Side-chain replacements in a nanobody modelled against 7,8-dihydroneopterin aldolase

The starting design is a 118-residue nanobody that sits on a mostly helical face of 7,8-dihydroneopterin aldolase from Maricaulaceae, with CDR2 and CDR3 making most of the contact. Every structure and outcome described here is computed, and none is measured.

Target sequence, possibly one domain of the enzyme: MKLEPVRPGAAPAARPAHAGERTSVRVRGLRLEAEVGVYDSERGRRQPVRIDLTAEVDASAASPSGRLAEAVNYAALAETVRQIVLSRHHDLLEDLAQLIADTLFADPRITRLNLEIDKLTALDDADSVGVTLERWR

Starting nanobody: QVQLVQSGGGLVQAGGSLRLSCAASVRDFEDYNMGWYRQAPGKQRELVADIFRGGTTIYADSGKGRFTISRDNAKNTVYLQMNRLKPEDTAVYYCHALTLDYSGEKAWGQGTQVTVSS

Structure prediction before any mutation:
């Protein structure tokens, strides 16, 4: 039996790749009280929005630091989205979606993003209205 | 553990400027989302500005056009330049860090008092 010393801070060996396998990290149903929209009645007040996010990750894309980063942390993704959404009023959901995507795609481990942003109370007779953004590299 | 050490701040007259600094003791600083929050007496802590990995910035409406967040990845430091300060900018300012890696490390600085006199 060959024993090797544990090296603090060293990244573990990557798992062998499997043909036809993808890994995604997701946050579904993130509920936020957000300032969004172009109408005067929407400014200065928060309304309920729901955000669904799926990020395809490539664990072989090591960070420049070499830290162990096999998966993007879904709690940190949700916190990042929360910070962006709650930072200020966003006139268009499309622009908010682009900002979220630009911010998240700065992480090269994320290879594909599906993002849905929904207003939950904008139409009386619809469950929700919103935008979907997909981005990939 | 991420440790954030803040500097700058103090008393300044309305219309003046201050620059806040926050040095992080981490490896891989460029992978962190960094930000500034503030808390005035009797109020909840609120976002001032964020600078994300990759350099995207977001500003709260209260400081938009007057405040600039920046980072120097070589020095592991984030800055907040505050211009045309108003008495309502008086608050304790906190540096914040968050990484997207699996650890999800999140940290706050010790706080820096900013007081703007009329």
């Amino acid at each position: 039996m060959k024993l090797e010393p544990v090296r603090p801070g060293a990244a573990p060996a990557a798992r062998p790749a499997h043909a036809g396998e993808r890994t995604s990290v997701r946050v579904r149903g993130l509920r936020l009280e957000a300032e969004v929209g172009v109408y005067d009645s929407e400014r200065g007040r928060r309304q309920p929005v729901r955000i669904d996010l799926t990020a395809e990750v490539d664990a072989s894309a090591a960070s420049p630091s070499g830290r162990l980063a096999e998966a993007v942390n879904y709690a940190a993704l949700a916190e990042t989205v929360r910070q962006i959404v709650l930072s200020r009023h966003h006139d268009l959901l499309e622009d908010l979606a682009q900002l979220i995507a630009d911010t998240l795609f700065a992480d090269p481990r994320i290879t594909r993003l599906n993002l849905e942003i929904d207003k939950l109370t904008a139409l009386d007779d619809a469950d929700s209205v919103g935008v979907t953004l997909e981005r990939w590299r | 553990q991420v440790q954030l050490v803040q500097s700058g701040g103090g008393l300044v007259q309305a219309g003046g400027s201050l620059r806040l600094s926050c040095a992080a003791s981490v490896r891989d600083f460029e992978d962190y989302n960094m930000g500034w929050y503030r808390q005035a007496p009797g109020k909840q802590r609120e976002l001032v500005a964020d600078i994300f990995r990759g350099g995207t910035t977001i500003y709260a409406d209260s400081g938009k056009g007057r405040f600039t967040i920046s980072r120097d990845n070589a020095k592991n430091t984030v800055y907040l330049q505050m211009n045309r300060l108003k008495p309502e900018d008086t608050a304790v300012y906190y540096c914040h860090a968050l990484t997207l890696d699996y650890s999800g490390e999140k940290a706050w600085g010790q706080g820096t008092q900013v007081t703007v006199s009329s």

Numbering is sequential along each chain and follows no antibody scheme. In CDR2, Phe52 rests on target Thr80, Ile84 and Thr103, with Ile58 also against Ile84, while Arg53 pairs with target Asp107. In CDR3, Leu100 lies on target Ala76 and Leu77, and Lys106 forms a salt bridge with target Glu79. Framework Leu47 covers target Ser87. Each round alters the parent, meaning the best design so far, and is compared with it. All replacements are in the nanobody.

Round 1 tests p.Leu100Glu in CDR3, where leucine contacts target Ala76 and Leu77 and shares a backbone hydrogen bond with target Asn73. The replacement is expected to reduce affinity and is dropped. No reliable binding arrangement emerges, probably because a carboxylate is poorly suited to this nonpolar patch.

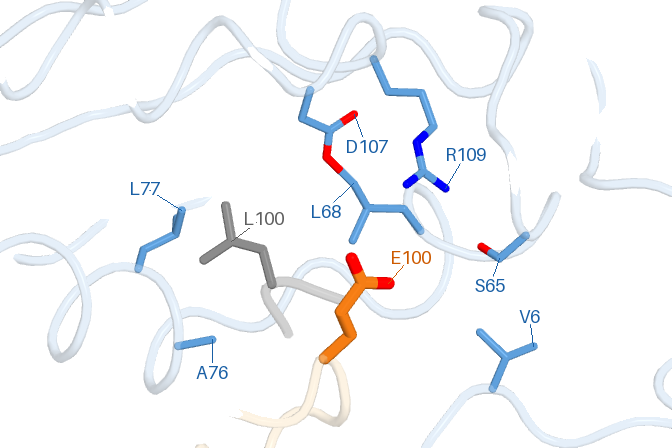
p.Leu100Glu near target Ala76, Leu77 and Asp107, with the old side chain gray, the new one orange and target residues blue. In every panel, a dashed line is a polar contact in that particular model; the text counts only contacts that most of the models share.

Round 2 introduces p.Tyr59Pro at a CDR2 residue that only grazes target Ser87 and Arg88. The variant underperforms in silico and cannot be placed with confidence. Proline restricts the backbone and lacks an amide hydrogen, so it may distort the strand carrying neighbouring Ile58.

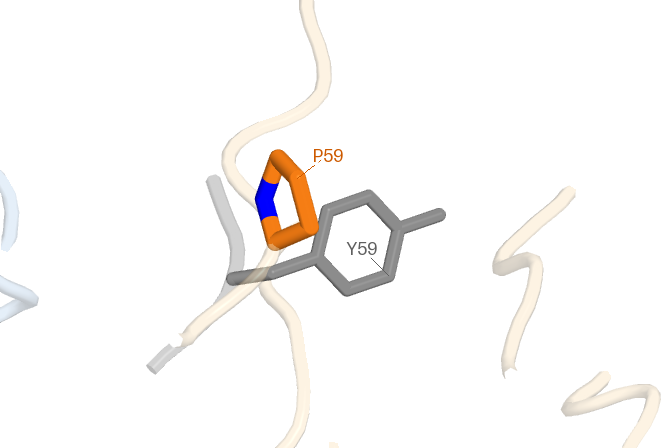
p.Tyr59Pro, with no target residue close enough to be drawn.

In round 3, p.Asp28Asn removes a CDR1 charge that lightly touches target Arg67. Predicted affinity is essentially unchanged, and the parent stays. Asparagine makes no persistent contact, suggesting that this peripheral charge matters little.

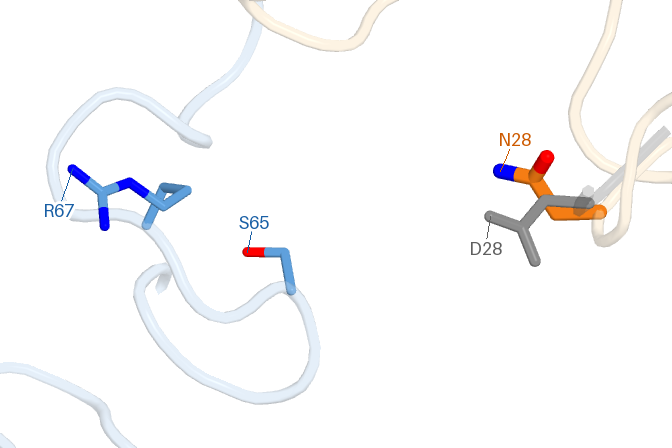
p.Asp28Asn with target Ser65 and Arg67.

Round 4 combines p.Arg53Lys + p.Thr56Val in CDR2. Arg53 pairs with target Asp107 but lies near the like-charged target Arg109, and Thr56 skims target Leu99 and Thr103. The pair performs on a par with the parent in silico and is not kept. Lysine preserves the salt bridge and avoids Arg109, valine makes only glancing contacts, and nanobody Leu98 gains contact with target Ala76. Both replacements seem tolerated, although opposing effects could cancel.

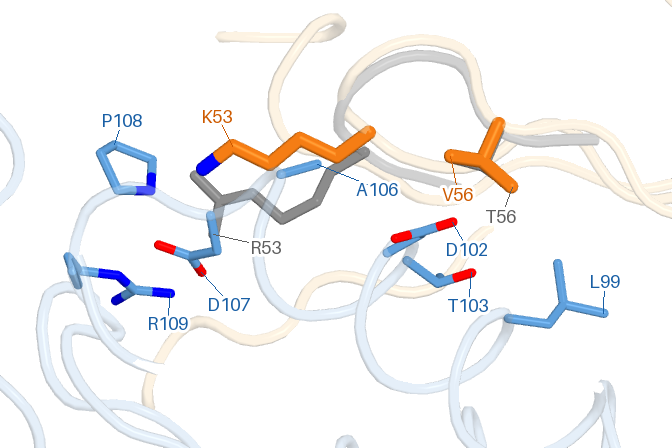
p.Arg53Lys + p.Thr56Val with target Leu99, Asp102, Thr103, Asp107 and Arg109.

Round 5 applies p.Asn33Gly to the CDR1 residue that hydrogen-bonds to target Thr80. A reduction in affinity is expected, and the model finds no dependable pose. Glycine removes the side chain and loosens the backbone, either of which might be responsible.

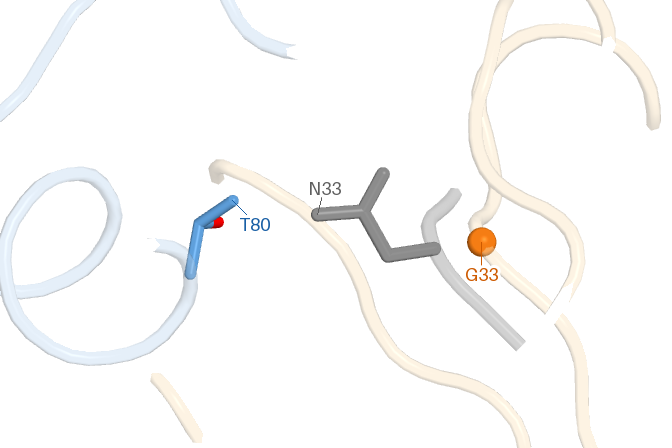
p.Asn33Gly with target Thr80.

Round 6 makes p.His96Leu at the base of CDR3, in marginal contact with target Gln83. The variant is computed to bind about as well as the parent, which is retained. Leucine is just as marginal. Nanobody Asp61 gains contact with target Arg88 while the Asn33 bond to target Thr80 disappears, so that bond may be dispensable.

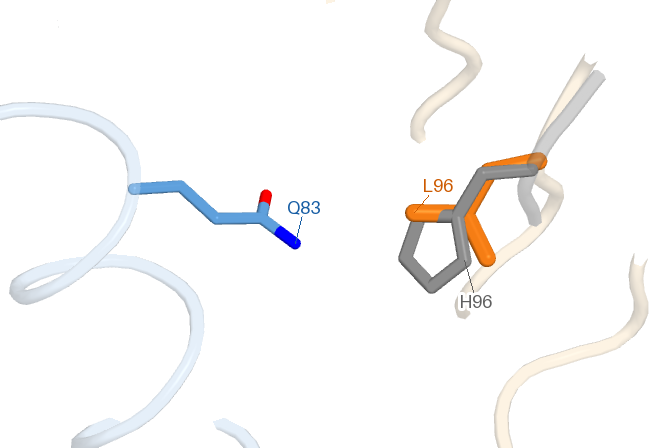
p.His96Leu with target Gln83.

Round 7 examines p.Glu105Leu at a CDR3 position without lasting target contact. No appreciable change in affinity is expected, and the parent stands. Leucine also finds no steady partner, so its hydrophobic surface presumably goes unused.

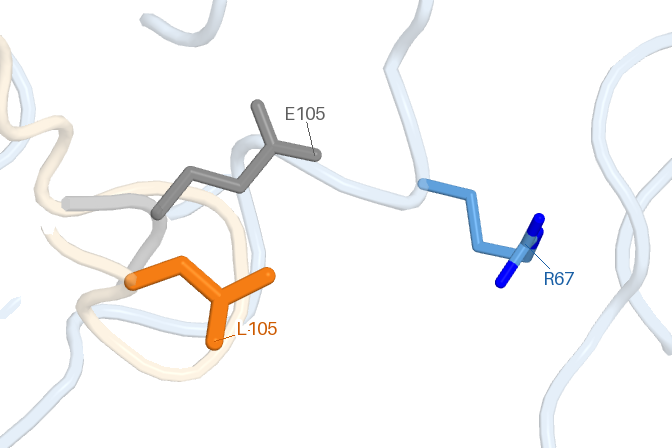
p.Glu105Leu with target Arg67.

Round 8 joins p.Leu100Val + p.Asp101Glu in CDR3. Leu100 covers target Ala76 and Leu77, whereas Asp101 brushes target Ala71, Asn73 and Arg109. This combination underperforms in silico, with no trustworthy pose. The shorter, β-branched valine may fail to fill the space leucine occupies, but this round cannot separate the two effects.

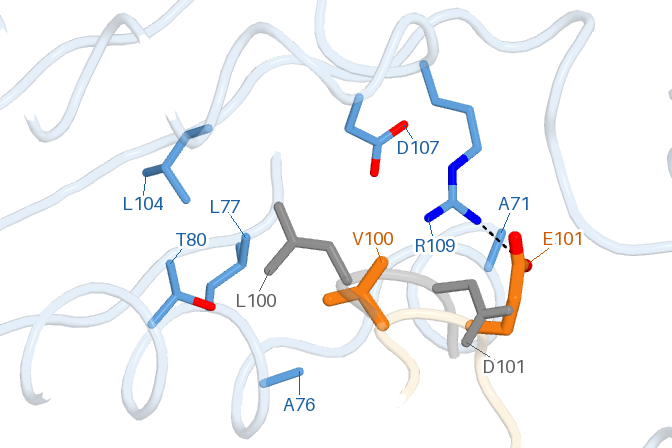
p.Leu100Val + p.Asp101Glu with target Ala71, Ala76, Leu77 and Arg109.

Round 9 brings together p.Ile58His + p.Ser103Leu. Ile58 in CDR2 sits against target Ile84, Ser87 and Leu99, and Ser103 in CDR3 just reaches target Asn73. The pair is expected to reduce affinity, and its placement is uncertain. A polar ring could fit poorly against the aliphatic target residues, though the leucine may also contribute.

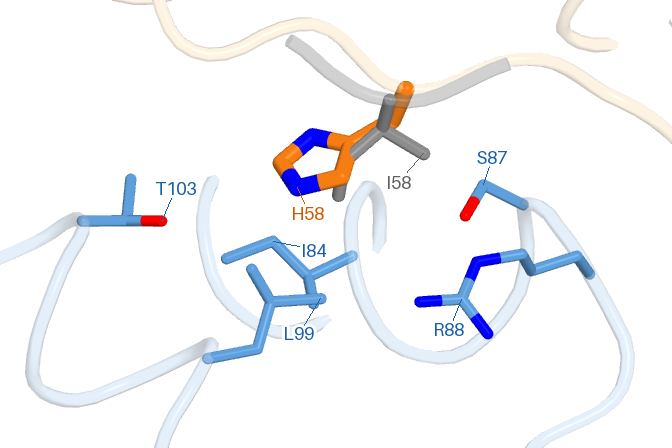
p.Ile58His with target Ile84, Ser87 and Leu99.

Round 10 tests p.Tyr102Met in CDR3, where the backbone hydrogen-bonds to target Asn73. The variant outperforms in silico and becomes the parent. The backbone bond persists, while nanobody Leu100 gains packing against target Asp107 and nanobody Lys106 against target Glu79. Methionine adds no contact itself, so the benefit may be indirect, with a flexible nonpolar side chain letting the loop settle.

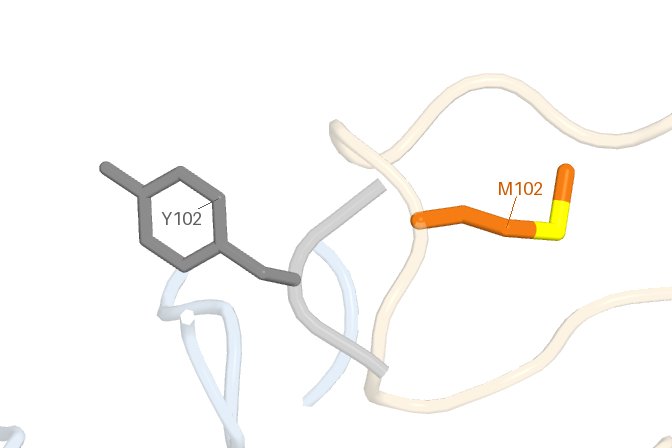
p.Tyr102Met, with the earlier nanobody laid onto the new pose and no target residue close enough to be drawn.

Round 11 pairs p.Asp28Asn + p.Thr56Ile. In this parent, Asp28 has no steady partner and Thr56 lies at the fringe of target Leu99 and Thr103. The pair is expected to enhance affinity, and both replacements are carried forward. Asn28 stays unengaged, but Ile56 packs against target Asp102. Nanobody Asp50 and Lys106 now hydrogen-bond to target Gln83, and nanobody Asp61 to the backbone of target His89. Since p.Asp28Asn was neutral in round 3, the likelier contributor is isoleucine, which reaches further than threonine or valine, although it is never tested alone.

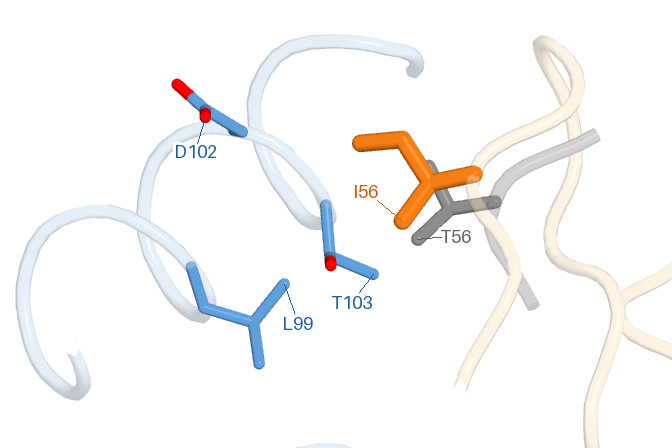
p.Thr56Ile with target Leu99, Asp102 and Thr103.

Round 12 introduces p.Leu100Tyr, where leucine now contacts target Ala76, Leu77 and Asp107. The variant underperforms in silico by a wide margin. Tyrosine keeps the backbone bond to target Asn73 but none of the packing, and the hydrogen bonds gained in round 11 vanish. Taken with the glutamate and valine variants, this suggests a site selective for leucine's shape and nonpolar character.

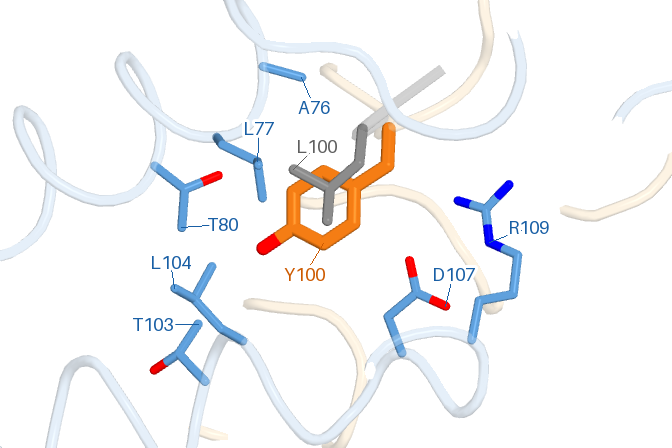
p.Leu100Tyr with target Ala76, Leu77, Thr80 and Asp107.

In round 13, p.Leu98Trp enlarges a CDR3 residue that leans on target Glu79. Affinity is expected to fall, and the parent stays. Tryptophan hydrogen-bonds to target Thr80 and packs against target Gln83, which also gains a bond from nanobody Tyr37. However, nanobody Asp50 and Lys106 lose their bonds to Gln83, and Lys106 its packing on Glu79. The indole may displace more than it supplies.

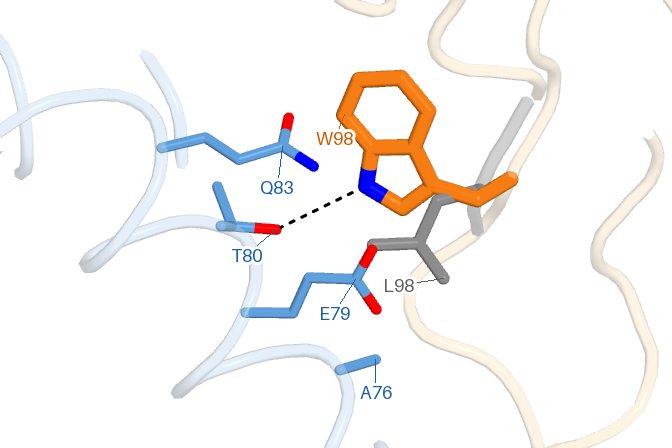
p.Leu98Trp with target Ala76, Glu79, Thr80 and Gln83.

Round 14 applies p.Met102Asn to a residue now only loosely touching target Asn73 and Ala76. It underperforms in silico and is discarded. Asparagine packs against target Ala71 and makes backbone hydrogen bonds with Ala71 and Asn73, yet nanobody Asp50 and Lys106 release target Gln83. The new contacts may draw CDR3 into a less favourable position than methionine allows.

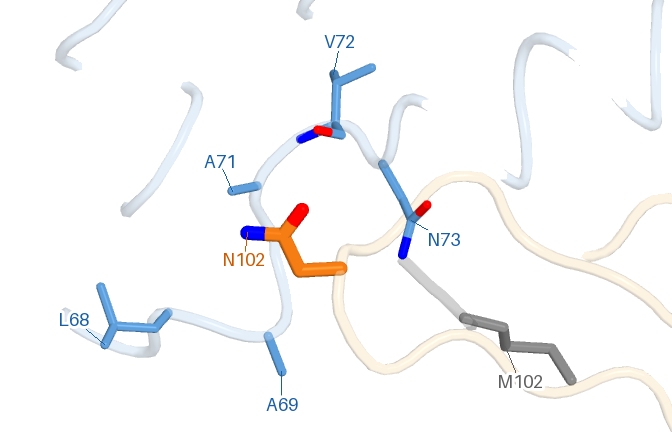
p.Met102Asn with target Ala71, Val72 and Asn73, the earlier nanobody laid onto the new pose.

Round 15 tests p.Asp101Glu alone, in a parent whose Asp101 forms a salt bridge with target Arg109. The two designs are comparable in silico, so the parent is retained. Glutamate only skirts target Glu70, Ala71, Asn73 and Arg109. Nanobody Tyr37 replaces Asp50 and Lys106 as the partner of target Gln83, and Leu100 leaves target Asp107. These contacts therefore seem exchangeable, and valine becomes the likelier cause of the round 8 result.

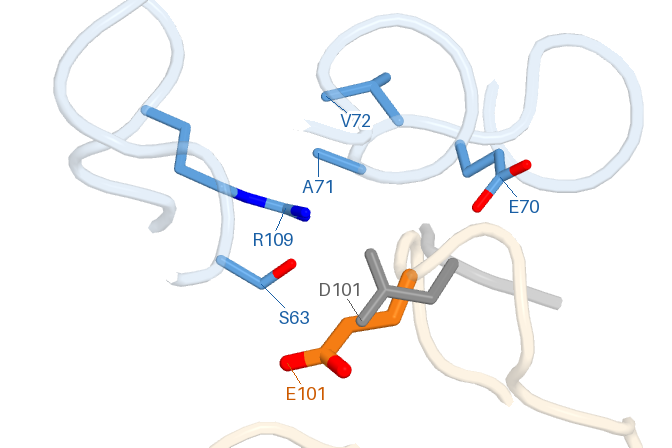
p.Asp101Glu with target Glu70, Ala71 and Arg109.

Round 16 combines p.Arg53Trp + p.Ile58Lys in CDR2. Arg53 contacts target Ala106 and pairs with target Asp107, while Ile58 rests on target Ile84 and Leu99. A large reduction in affinity is expected, and no credible pose is obtained. Tryptophan cannot form the salt bridge that arginine and lysine make, and the new lysine would put charge on a nonpolar surface. Either or both could explain the result.

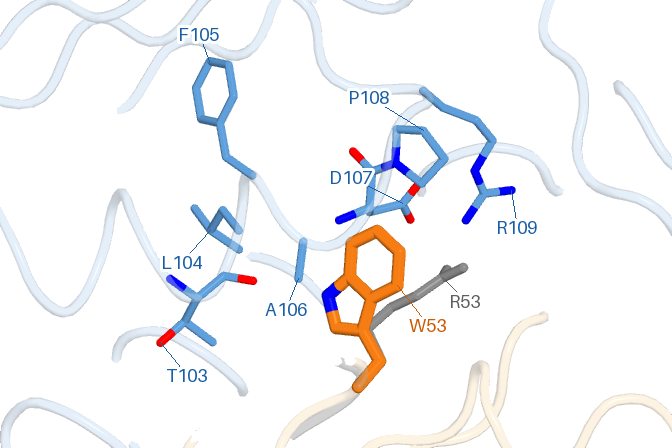
p.Arg53Trp, with the variant laid onto the parent's pose, near target Ala106, Asp107 and Arg109.

Round 17 makes p.Asp101Gly, removing the CDR3 side chain that pairs with target Arg109. The variant underperforms in silico and is set aside. Glycine touches the target only faintly, nanobody Tyr37 again takes over at target Gln83, and nanobody Lys106 loses its salt bridge to target Glu79. Because glutamate gave up the Arg109 pairing without penalty, added loop flexibility or the loss of negative charge is a more plausible cause.

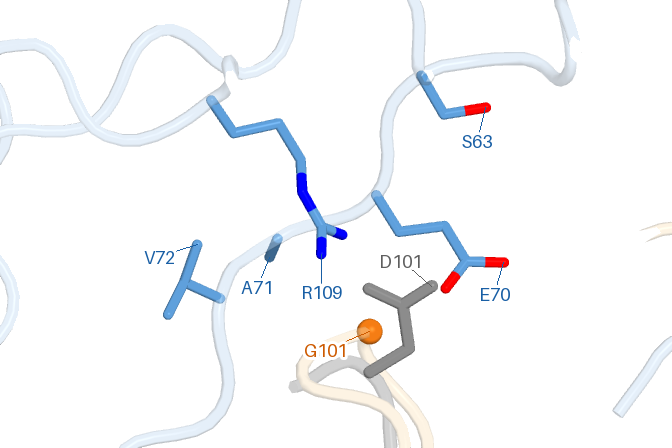
p.Asp101Gly with target Glu70, Ala71 and Arg109.

Round 18 examines p.Asp50Glu at the start of CDR2, where aspartate hydrogen-bonds to target Gln83. The replacement is expected to enhance affinity and is adopted. Glutamate keeps the bond and also packs against Gln83, nanobody Tyr37 bonds to the same residue, and nanobody Ile58 regains target Ser87. The extra methylene probably improves the fit enough to outweigh the lost contacts of nanobody Lys106 with target Glu79 and of Leu100 with target Asp107.

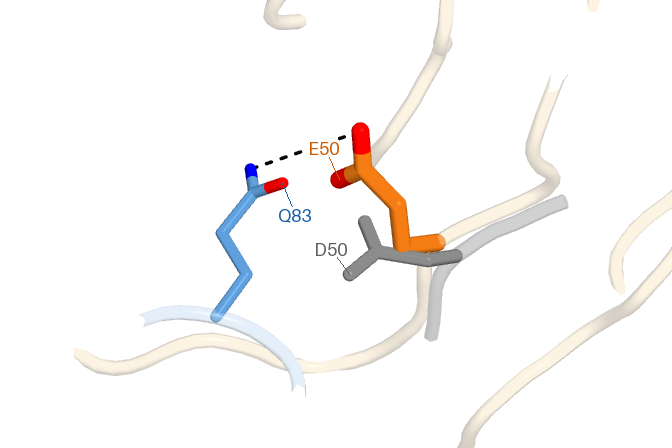
p.Asp50Glu with target Gln83.

The best design overall carries p.Asp28Asn + p.Asp50Glu + p.Thr56Ile + p.Tyr102Met. It far outperforms the starting design in silico, although its interface is predicted with only moderate confidence.

Final nanobody: QVQLVQSGGGLVQAGGSLRLSCAASVRNFEDYNMGWYRQAPGKQRELVAEIFRGGITIYADSGKGRFTISRDNAKNTVYLQMNRLKPEDTAVYYCHALTLDMSGEKAWGQGTQVTVSS

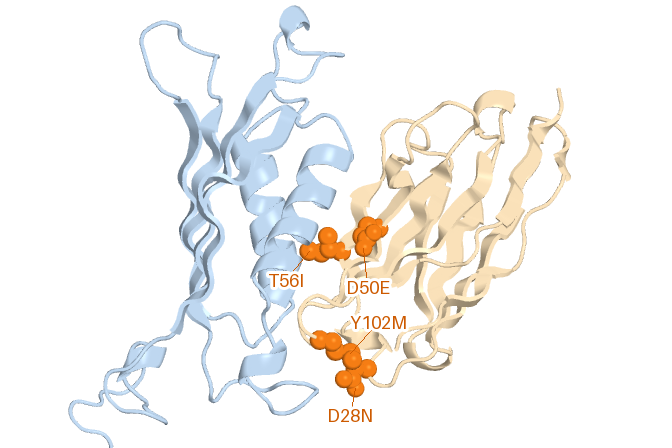
The final complex, with the target pale blue, the nanobody pale orange and side chains that differ from the start as orange spheres.

The predictions favour a binder that covers the target's helices with well-fitted nonpolar side chains. Leucine is preferred at nanobody position 100, over target Ala76 and Leu77 with its backbone bonded to Asn73, and at position 98 beside target Ala76 and Glu79. Phe52, which was never varied, and Ile58 cover target Ile84, while Ile56 extends the contact to target Asp102 and Thr103. Among polar contacts, the models favour glutamate at 50, joined by Tyr37, for target Gln83, and a positive side chain at 53 for target Asp107. An acidic residue at 101 and methionine at 102 appear to suit CDR3.

The predictions disfavour large aromatics at 98 and 100, charge at 100, asparagine at 102, glycine at 33 or 101, and proline at 59. Polar residues at 58, tryptophan at 53 and valine at 100 also look unfavourable, though they were tested only in combination. Single replacements at 28, 96 and 105, which make little or no contact, leave predicted affinity about the same.